The target is a CS domain-containing protein from Babesia.

Target sequence: MDSTLKATYNGTTKYYWQQNYEGITVYVDIPSGLKKGDIHVDFAPNRLSIRVGKDAEVKGELNYTVDTSECTWIIADGKLEVYLTKAIKGEVWNCVIKGDGTLNELDKEEDKKLMLLERFQKEHPGFDFSGADINGMVPEPRTFMKDN

Starting minibinder sequence: SEEKRRMKKAISNAFFPIVMSTLYAFDEIREGIRAEYDRLIKEAQERGDEKEEARLVAEEVRRIRAATAVEFAILSGLEPLYIALMELADEIYQ

In silico complex, binder last:
Amino acid sequence: MDSTLKATYNGTTKYYWQQNYEGITVYVDIPSGLKKGDIHVDFAPNRLSIRVGKDAEVKGELNYTVDTSECTWIIADGKLEVYLTKAIKGEVWNCVIKGDGTLNELDKEEDKKLMLLERFQKEHPGFDFSGADINGMVPEPRTFMKDN
Amino acid sequence: SEEKRRMKKAISNAFFPIVMSTLYAFDEIREGIRAEYDRLIKEAQERGDEKEEARLVAEEVRRIRAATAVEFAILSGLEPLYIALMELADEIYQ
Repeated sequence: MDSTLKATYNGTTKYYWQQNYEGITVYVDIPSGLKKGDIHVDFAPNRLSIRVGKDAEVKGELNYTVDTSECTWIIADGKLEVYLTKAIKGEVWNCVIKGDGTLNELDKEEDKKLMLLERFQKEHPGFDFSGADINGMVPEPRTFMKDN
Repeated sequence: SEEKRRMKKAISNAFFPIVMSTLYAFDEIREGIRAEYDRLIKEAQERGDEKEEARLVAEEVRRIRAATAVEFAILSGLEPLYIALMELADEIYQ
């Protein structure tokens, strides 16, 4: 389940991103008239470099580590979509590139709940706490449980 | 039956705090590892030691994965006990 789509800047280049348990998706607009050959993406475990034409660049040190063998990119609907596979599944990223805008505390807590819930449900499906009493200790039962 | 529902609720109330405490404890362990390596990686970056930076990044990933594997083992051990008790409730209160 993907987080809310977020907007930020790397220098003067605006980009959007979202995350889920498996990874990060970065979206960069492609000006009309550019071809696939005008797009360059370089993946390293702790660095990312995106260039779209001559003027748009998203570059720097990643917030956390990616598995480069699983990272890829495509063009869809006039946008560059870059898929970063988290080296540590469920890790909550506060930004894509260090130095770019970070999540506020509300978004950080929401993303933390999503990652924890998704990992728990995938790894331990035999639990169903929908009937348990939860007196403010933890997230609502619906966020950790199957429907009855 | 109402008795079956009550028994299953009791089972869930017994397991839920243990599961949540485990999840939170390992989240804290992972945060501690990340904080330690963030400092070490920053120091290597400041002195331009790319080889040490790469080693530290890989080491951090290994340690986080190890902690997560222990967490998985604990919860995987609890899961069949929970299932067995829920099945027992079904057998007792038909």

All structures and effects described here are computed, and none rests on a binding measurement.

## Mutant 1: position 16

What does tyrosine in place of Phe16 do in the binder's first helix?

Prediction: Affinity is expected to stay about the same. Phenylalanine nestles among the target's Phe129, Ala132, Ile134 and Val138, while tyrosine keeps only Phe129 and Ile134. The retained aromatic contact may be enough. The parent sequence, meaning the best design so far, is unchanged.

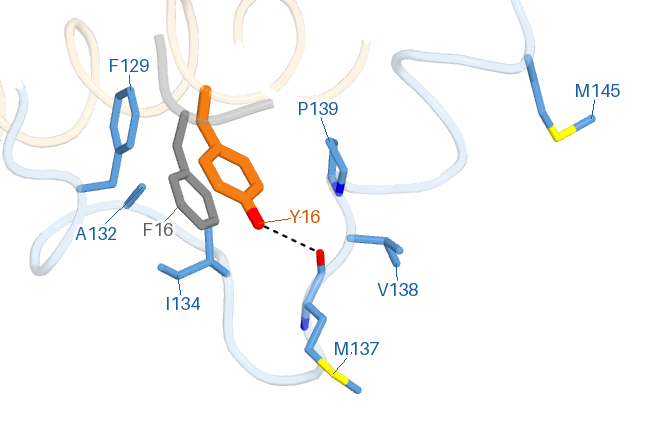
Tyrosine (orange) in place of Phe16 (gray), with target residues in blue, including Phe129, Ala132, Ile134 and Val138. Only one of the repeated predictions is pictured each time, with dashes for its possible hydrogen bonds; the text goes by what most predictions agree on, which may be fewer bonds.

## Mutant 2: position 72

How does isoleucine in place of Phe72, in the second helix, fare?

Prediction: It ranks level with the parent sequence and is not kept. Both side chains lie against the target's Glu123 and His124, so an aromatic ring seems unnecessary here.

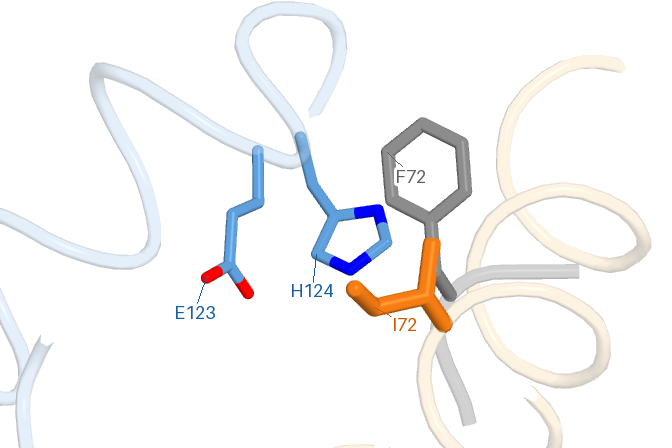
Isoleucine in place of Phe72, beside the target's Glu123 and His124.

## Mutant 3: position 80

What follows from alanine in place of Pro80, in the second helix?

Prediction: The modelled interaction gets stronger. Neither residue touches the target consistently, so contacts do not explain the gain. Proline lacks the backbone NH used in helical hydrogen bonding, and alanine may steady the helix beside the binder's interface residues Glu79 and Tyr82. Ala80 joins the parent sequence.

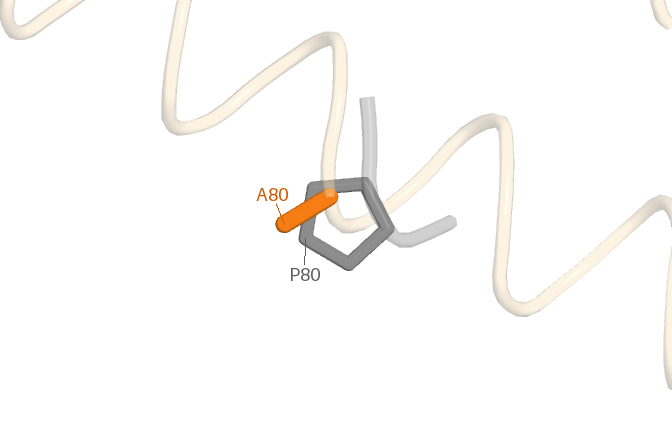
Alanine in place of Pro80, with no target residue close enough to be drawn.

## Mutant 4: position 61

How does the second helix respond to threonine in place of Val61?

Prediction: This change is expected to reduce affinity. Valine rests against the target's Thr65 and Ala87, whereas threonine makes no lasting contact. The binder also loses its hold on the target's Asn46 and Glu61. The side chains are similar in shape, which suggests the polar hydroxyl is the problem. Val61 stays.

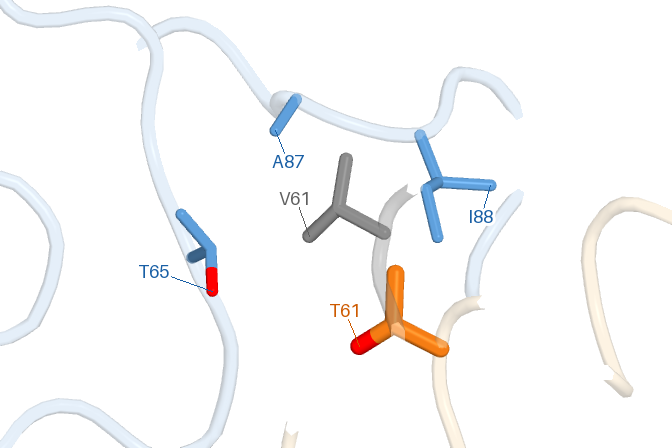
Threonine in place of Val61, near the target's Thr65, Ala87 and Ile88.

## Mutant 5: position 65

What happens with tryptophan in place of Arg65, one turn further along?

Prediction: The mutant ranks lower. Arginine hydrogen-bonds to the backbone of the target's Ala87, but tryptophan finds no stable partner. The binder shifts, losing hydrogen bonds to the target's Asn46 and Glu61. A rigid ring probably cannot match arginine's flexible reach, and Arg65 remains.

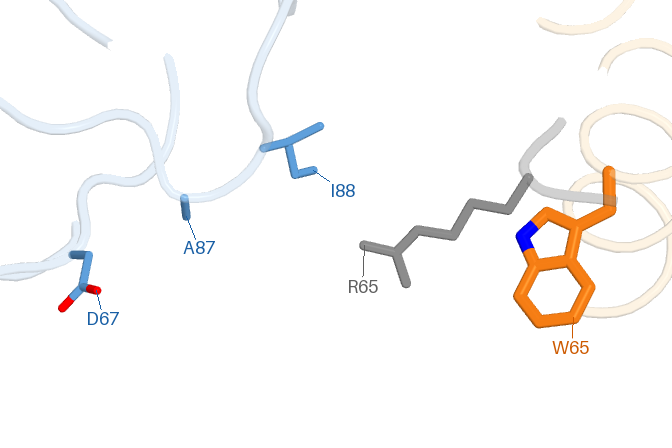
Tryptophan in place of Arg65, near the target's Asp67, Ala87 and Ile88.

## Mutant 6: position 79

What is the effect of lysine in place of Glu79, late in the second helix?

Prediction: The modelled interaction gets much weaker. Glutamate fits along a target loop, touching Phe127 and hydrogen-bonding to His124 and the backbone of Gly126. Lysine still touches His124 and Phe127 but forms neither bond. The loop appears to need a hydrogen-bond acceptor, which lysine's charged amine cannot be. Glu79 is retained.

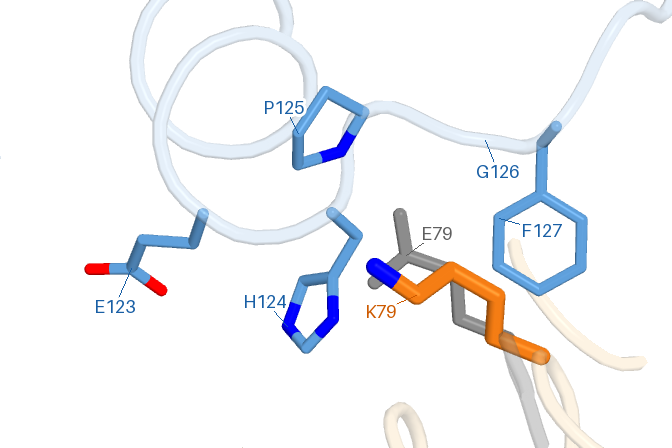
Lysine in place of Glu79, alongside the target's His124, Gly126 and Phe127.

## Mutant 7: position 34

How does tryptophan in place of Arg34, in the first helix, compare?

Prediction: Predicted affinity is lower. Arginine leans on the target's Tyr64 and forms a salt bridge with its Glu91. Tryptophan merely touches Glu91, and the binder's Val61 loses its contacts too. The cost may come from losing the charge pair or from the ring's bulk. The change is dropped.

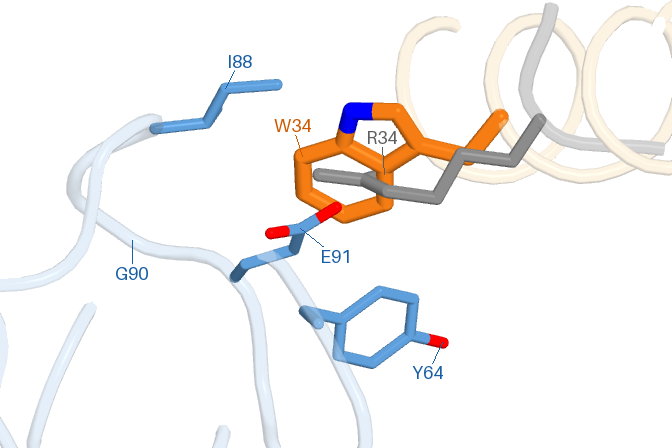
Tryptophan in place of Arg34, near the target's Tyr64, Ile88 and Glu91.

## Mutant 8: position 82

What does methionine in place of Tyr82 do near the end of the second helix?

Prediction: The ranking hardly moves, and Tyr82 stays. Tyrosine touches the target's Gly126 and Phe127 and hydrogen-bonds to the backbone of Asp128. Methionine gives up that bond but meets the target's Phe127 and Phe129, while the binder's Leu78 also reaches Phe127. Nonpolar contact plausibly compensates.

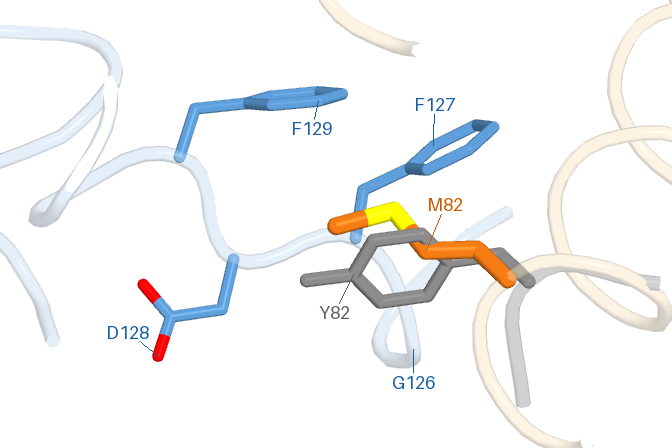
Methionine in place of Tyr82, beside the target's Gly126, Phe127, Asp128 and Phe129.

## Mutant 9: position 72

Where does lysine in place of Phe72 rank?

Prediction: It ranks about even with the parent sequence, which keeps Phe72. Lysine stays against the target's Glu123, without forming a salt bridge, and loses contact with His124. The position seems to tolerate a charge without profiting from it.

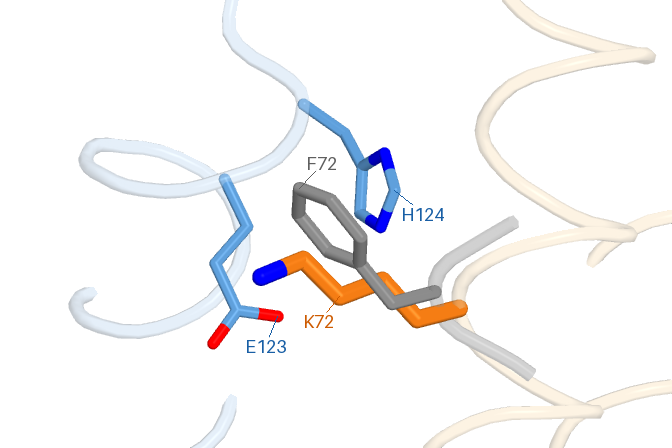
Lysine in place of Phe72, next to the target's Glu123 and His124.

## Mutant 10: position 34

What comes of lysine in place of Arg34?

Prediction: The modelled interaction weakens, so Arg34 stays. Despite its positive charge, lysine keeps neither the contact with the target's Tyr64 nor the salt bridge to its Glu91. Hydrogen bonds to the target's Asn46 and Glu61 also disappear. In this parent sequence, arginine's broad, flat tip may matter more than charge alone.

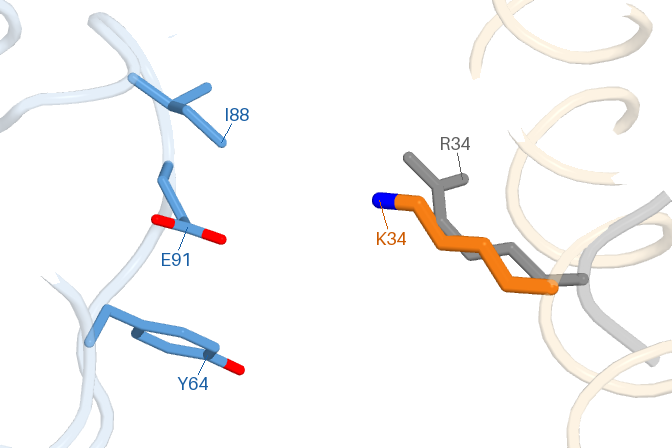
Lysine in place of Arg34, near the target's Tyr64, Ile88 and Glu91.

## Mutant 11: position 64

How does lysine in place of Ile64, in the second helix, affect the design?

Prediction: The change is expected to enhance affinity. Lysine preserves isoleucine's contact with the target's Ile88 and adds a salt bridge to its Glu91. A hydrocarbon stem with a charged tip seems well suited to these neighbours. The binder's Arg34 lets go of Glu91, and its Glu31 gains a hydrogen bond to the target's Tyr64. The parent sequence now carries Lys64 and Ala80.

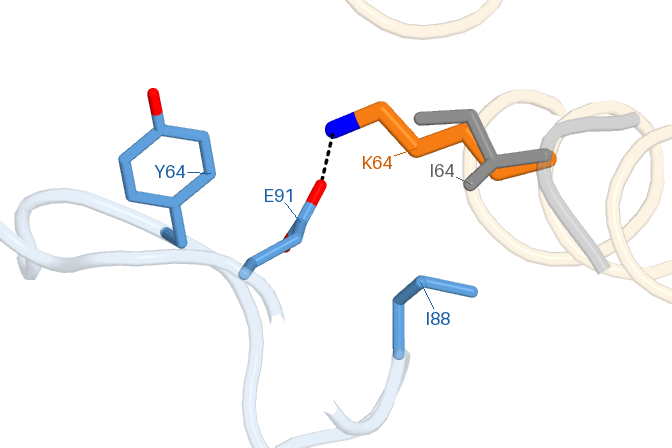
Lysine in place of Ile64, with the target's Tyr64, Ile88 and Glu91.

## Mutant 12: position 30

What does leucine in place of Arg30 do in the first helix?

Prediction: Predicted affinity is essentially unchanged, and Arg30 remains. Arginine sits near the target's similarly charged Arg119, while leucine has no regular partner. Any relief from repulsion may be small, or offset by losses such as the hydrogen bond from the binder's Glu31 to the target's Tyr64.

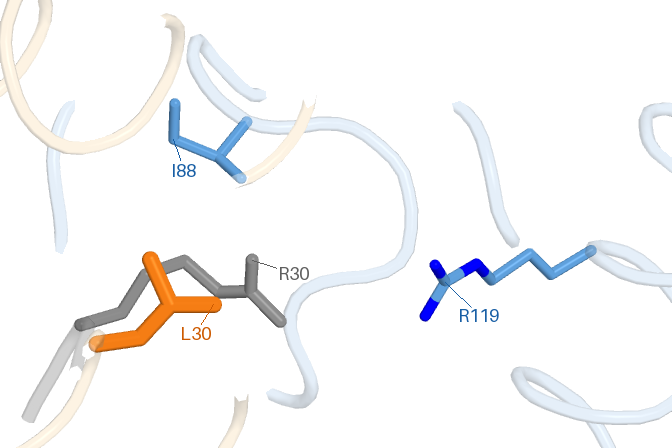
Leucine in place of Arg30, near the target's Ile88 and Arg119.

## Mutant 13: position 34

How does glutamate in place of Arg34 fare in the current parent sequence?

Prediction: It ranks about the same and is not adopted. Arginine now touches the target's Tyr64 and hydrogen-bonds to the Asn63 backbone, close to positive Lys98. Glutamate touches and hydrogen-bonds to that tyrosine, close to negative Glu91. With the binder's Lys64 pairing with Glu91, arginine may have become replaceable.

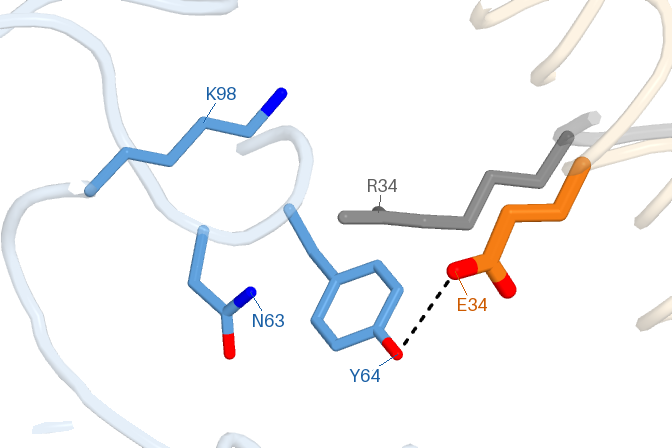
Glutamate in place of Arg34, near the target's Asn63, Tyr64 and Lys98.

## Mutant 14: position 64

What happens with glutamate in place of Lys64?

Prediction: Predicted affinity is far lower. Contact with the target's Ile88 survives, but the salt bridge to its Glu91 gives way to neighbouring negative charges. With lysine ranking above isoleucine and glutamate far below lysine, charge is the likely deciding factor. Lys64 stays.

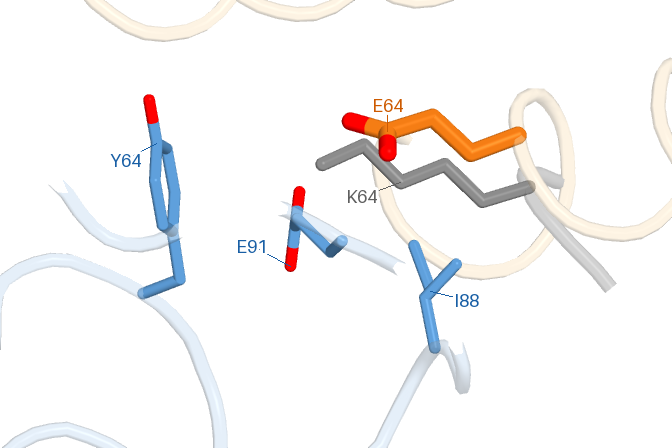
Glutamate in place of Lys64, with the target's Tyr64, Ile88 and Glu91.

## Mutant 15: position 17

What is the effect of leucine in place of Pro17, in the first helix?

Prediction: The modelled interaction is about as strong as before, so Pro17 remains. Neither residue engages the target steadily, though the binder's nearby Lys9 and Asn13 adjust around the target's Ala132 and Asp133. Removing a helical proline does not seem to help everywhere.

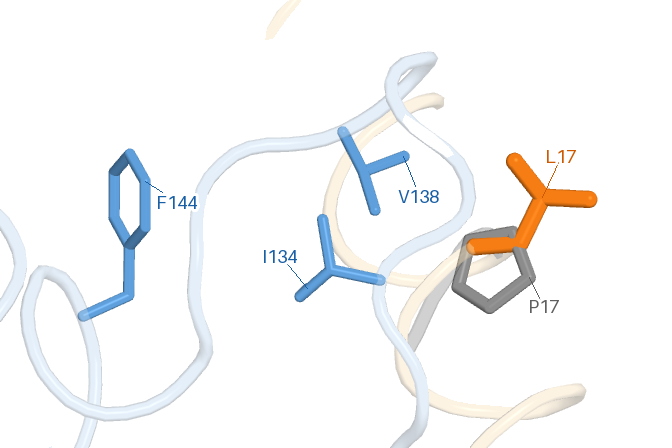
Leucine in place of Pro17, near the target's Ile134, Val138 and Phe144.

## Mutant 16: position 72

How does serine in place of Phe72 compare?

Prediction: No real shift in affinity is expected, and Phe72 stays. Serine trades contact with the target's His124 for a hydrogen bond to its Arg119. As with isoleucine and lysine, the result suggests that this side chain matters little.

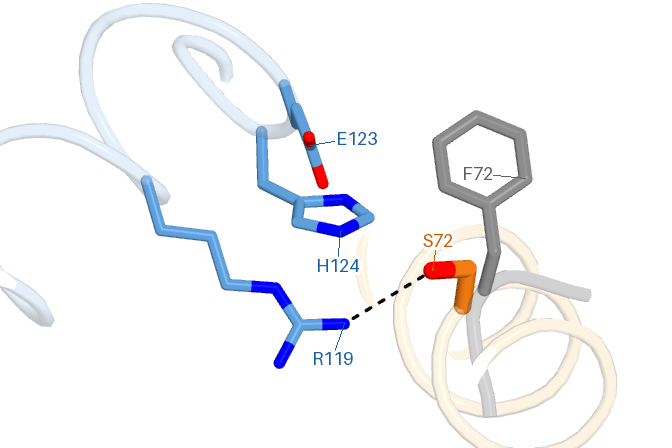
Serine in place of Phe72, near the target's Arg119, Glu123 and His124.

## What the predictions favor

The best design has alanine in place of Pro80 and lysine in place of Ile64, and its predicted affinity is far higher than at the start.

Final sequence: SEEKRRMKKAISNAFFPIVMSTLYAFDEIREGIRAEYDRLIKEAQERGDEKEEARLVAEEVRRKRAATAVEFAILSGLEALYIALMELADEIYQ

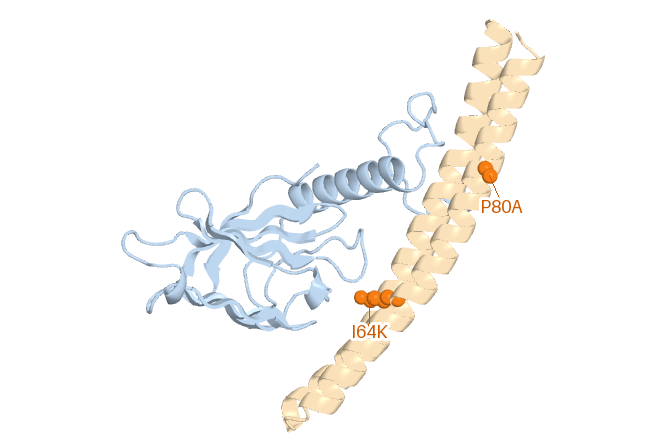
The final complex, with the target pale blue, the binder pale orange and the changed side chains as orange spheres.

In the modelled complex, the binder's Phe15, Phe16, Val19, Met20 and Leu23 cover a nonpolar target surface that includes Phe120, Phe127, Phe129, Ile134 and Val138. Of these binder positions only 16 is varied, and it accepts tyrosine.

The predictions favor an acceptor such as glutamate at binder position 79 for the target's His124 and Gly126, with helix-friendly alanine at 80. Around the target's Ala87, Ile88 and Glu91, they favor nonpolar valine at binder position 61, long, positive lysine at 64 and hydrogen-bonding arginine at 65. Binder position 34 does best with side chains that keep contact with the target's Tyr64, while 17, 30, 72 and 82 tolerate the changes tried.

Above all, the predictions argue against lysine at binder position 79 and glutamate at 64. They also disfavor threonine at 61, tryptophan at 65 and, at least alongside the binder's Ile64, tryptophan or lysine at 34.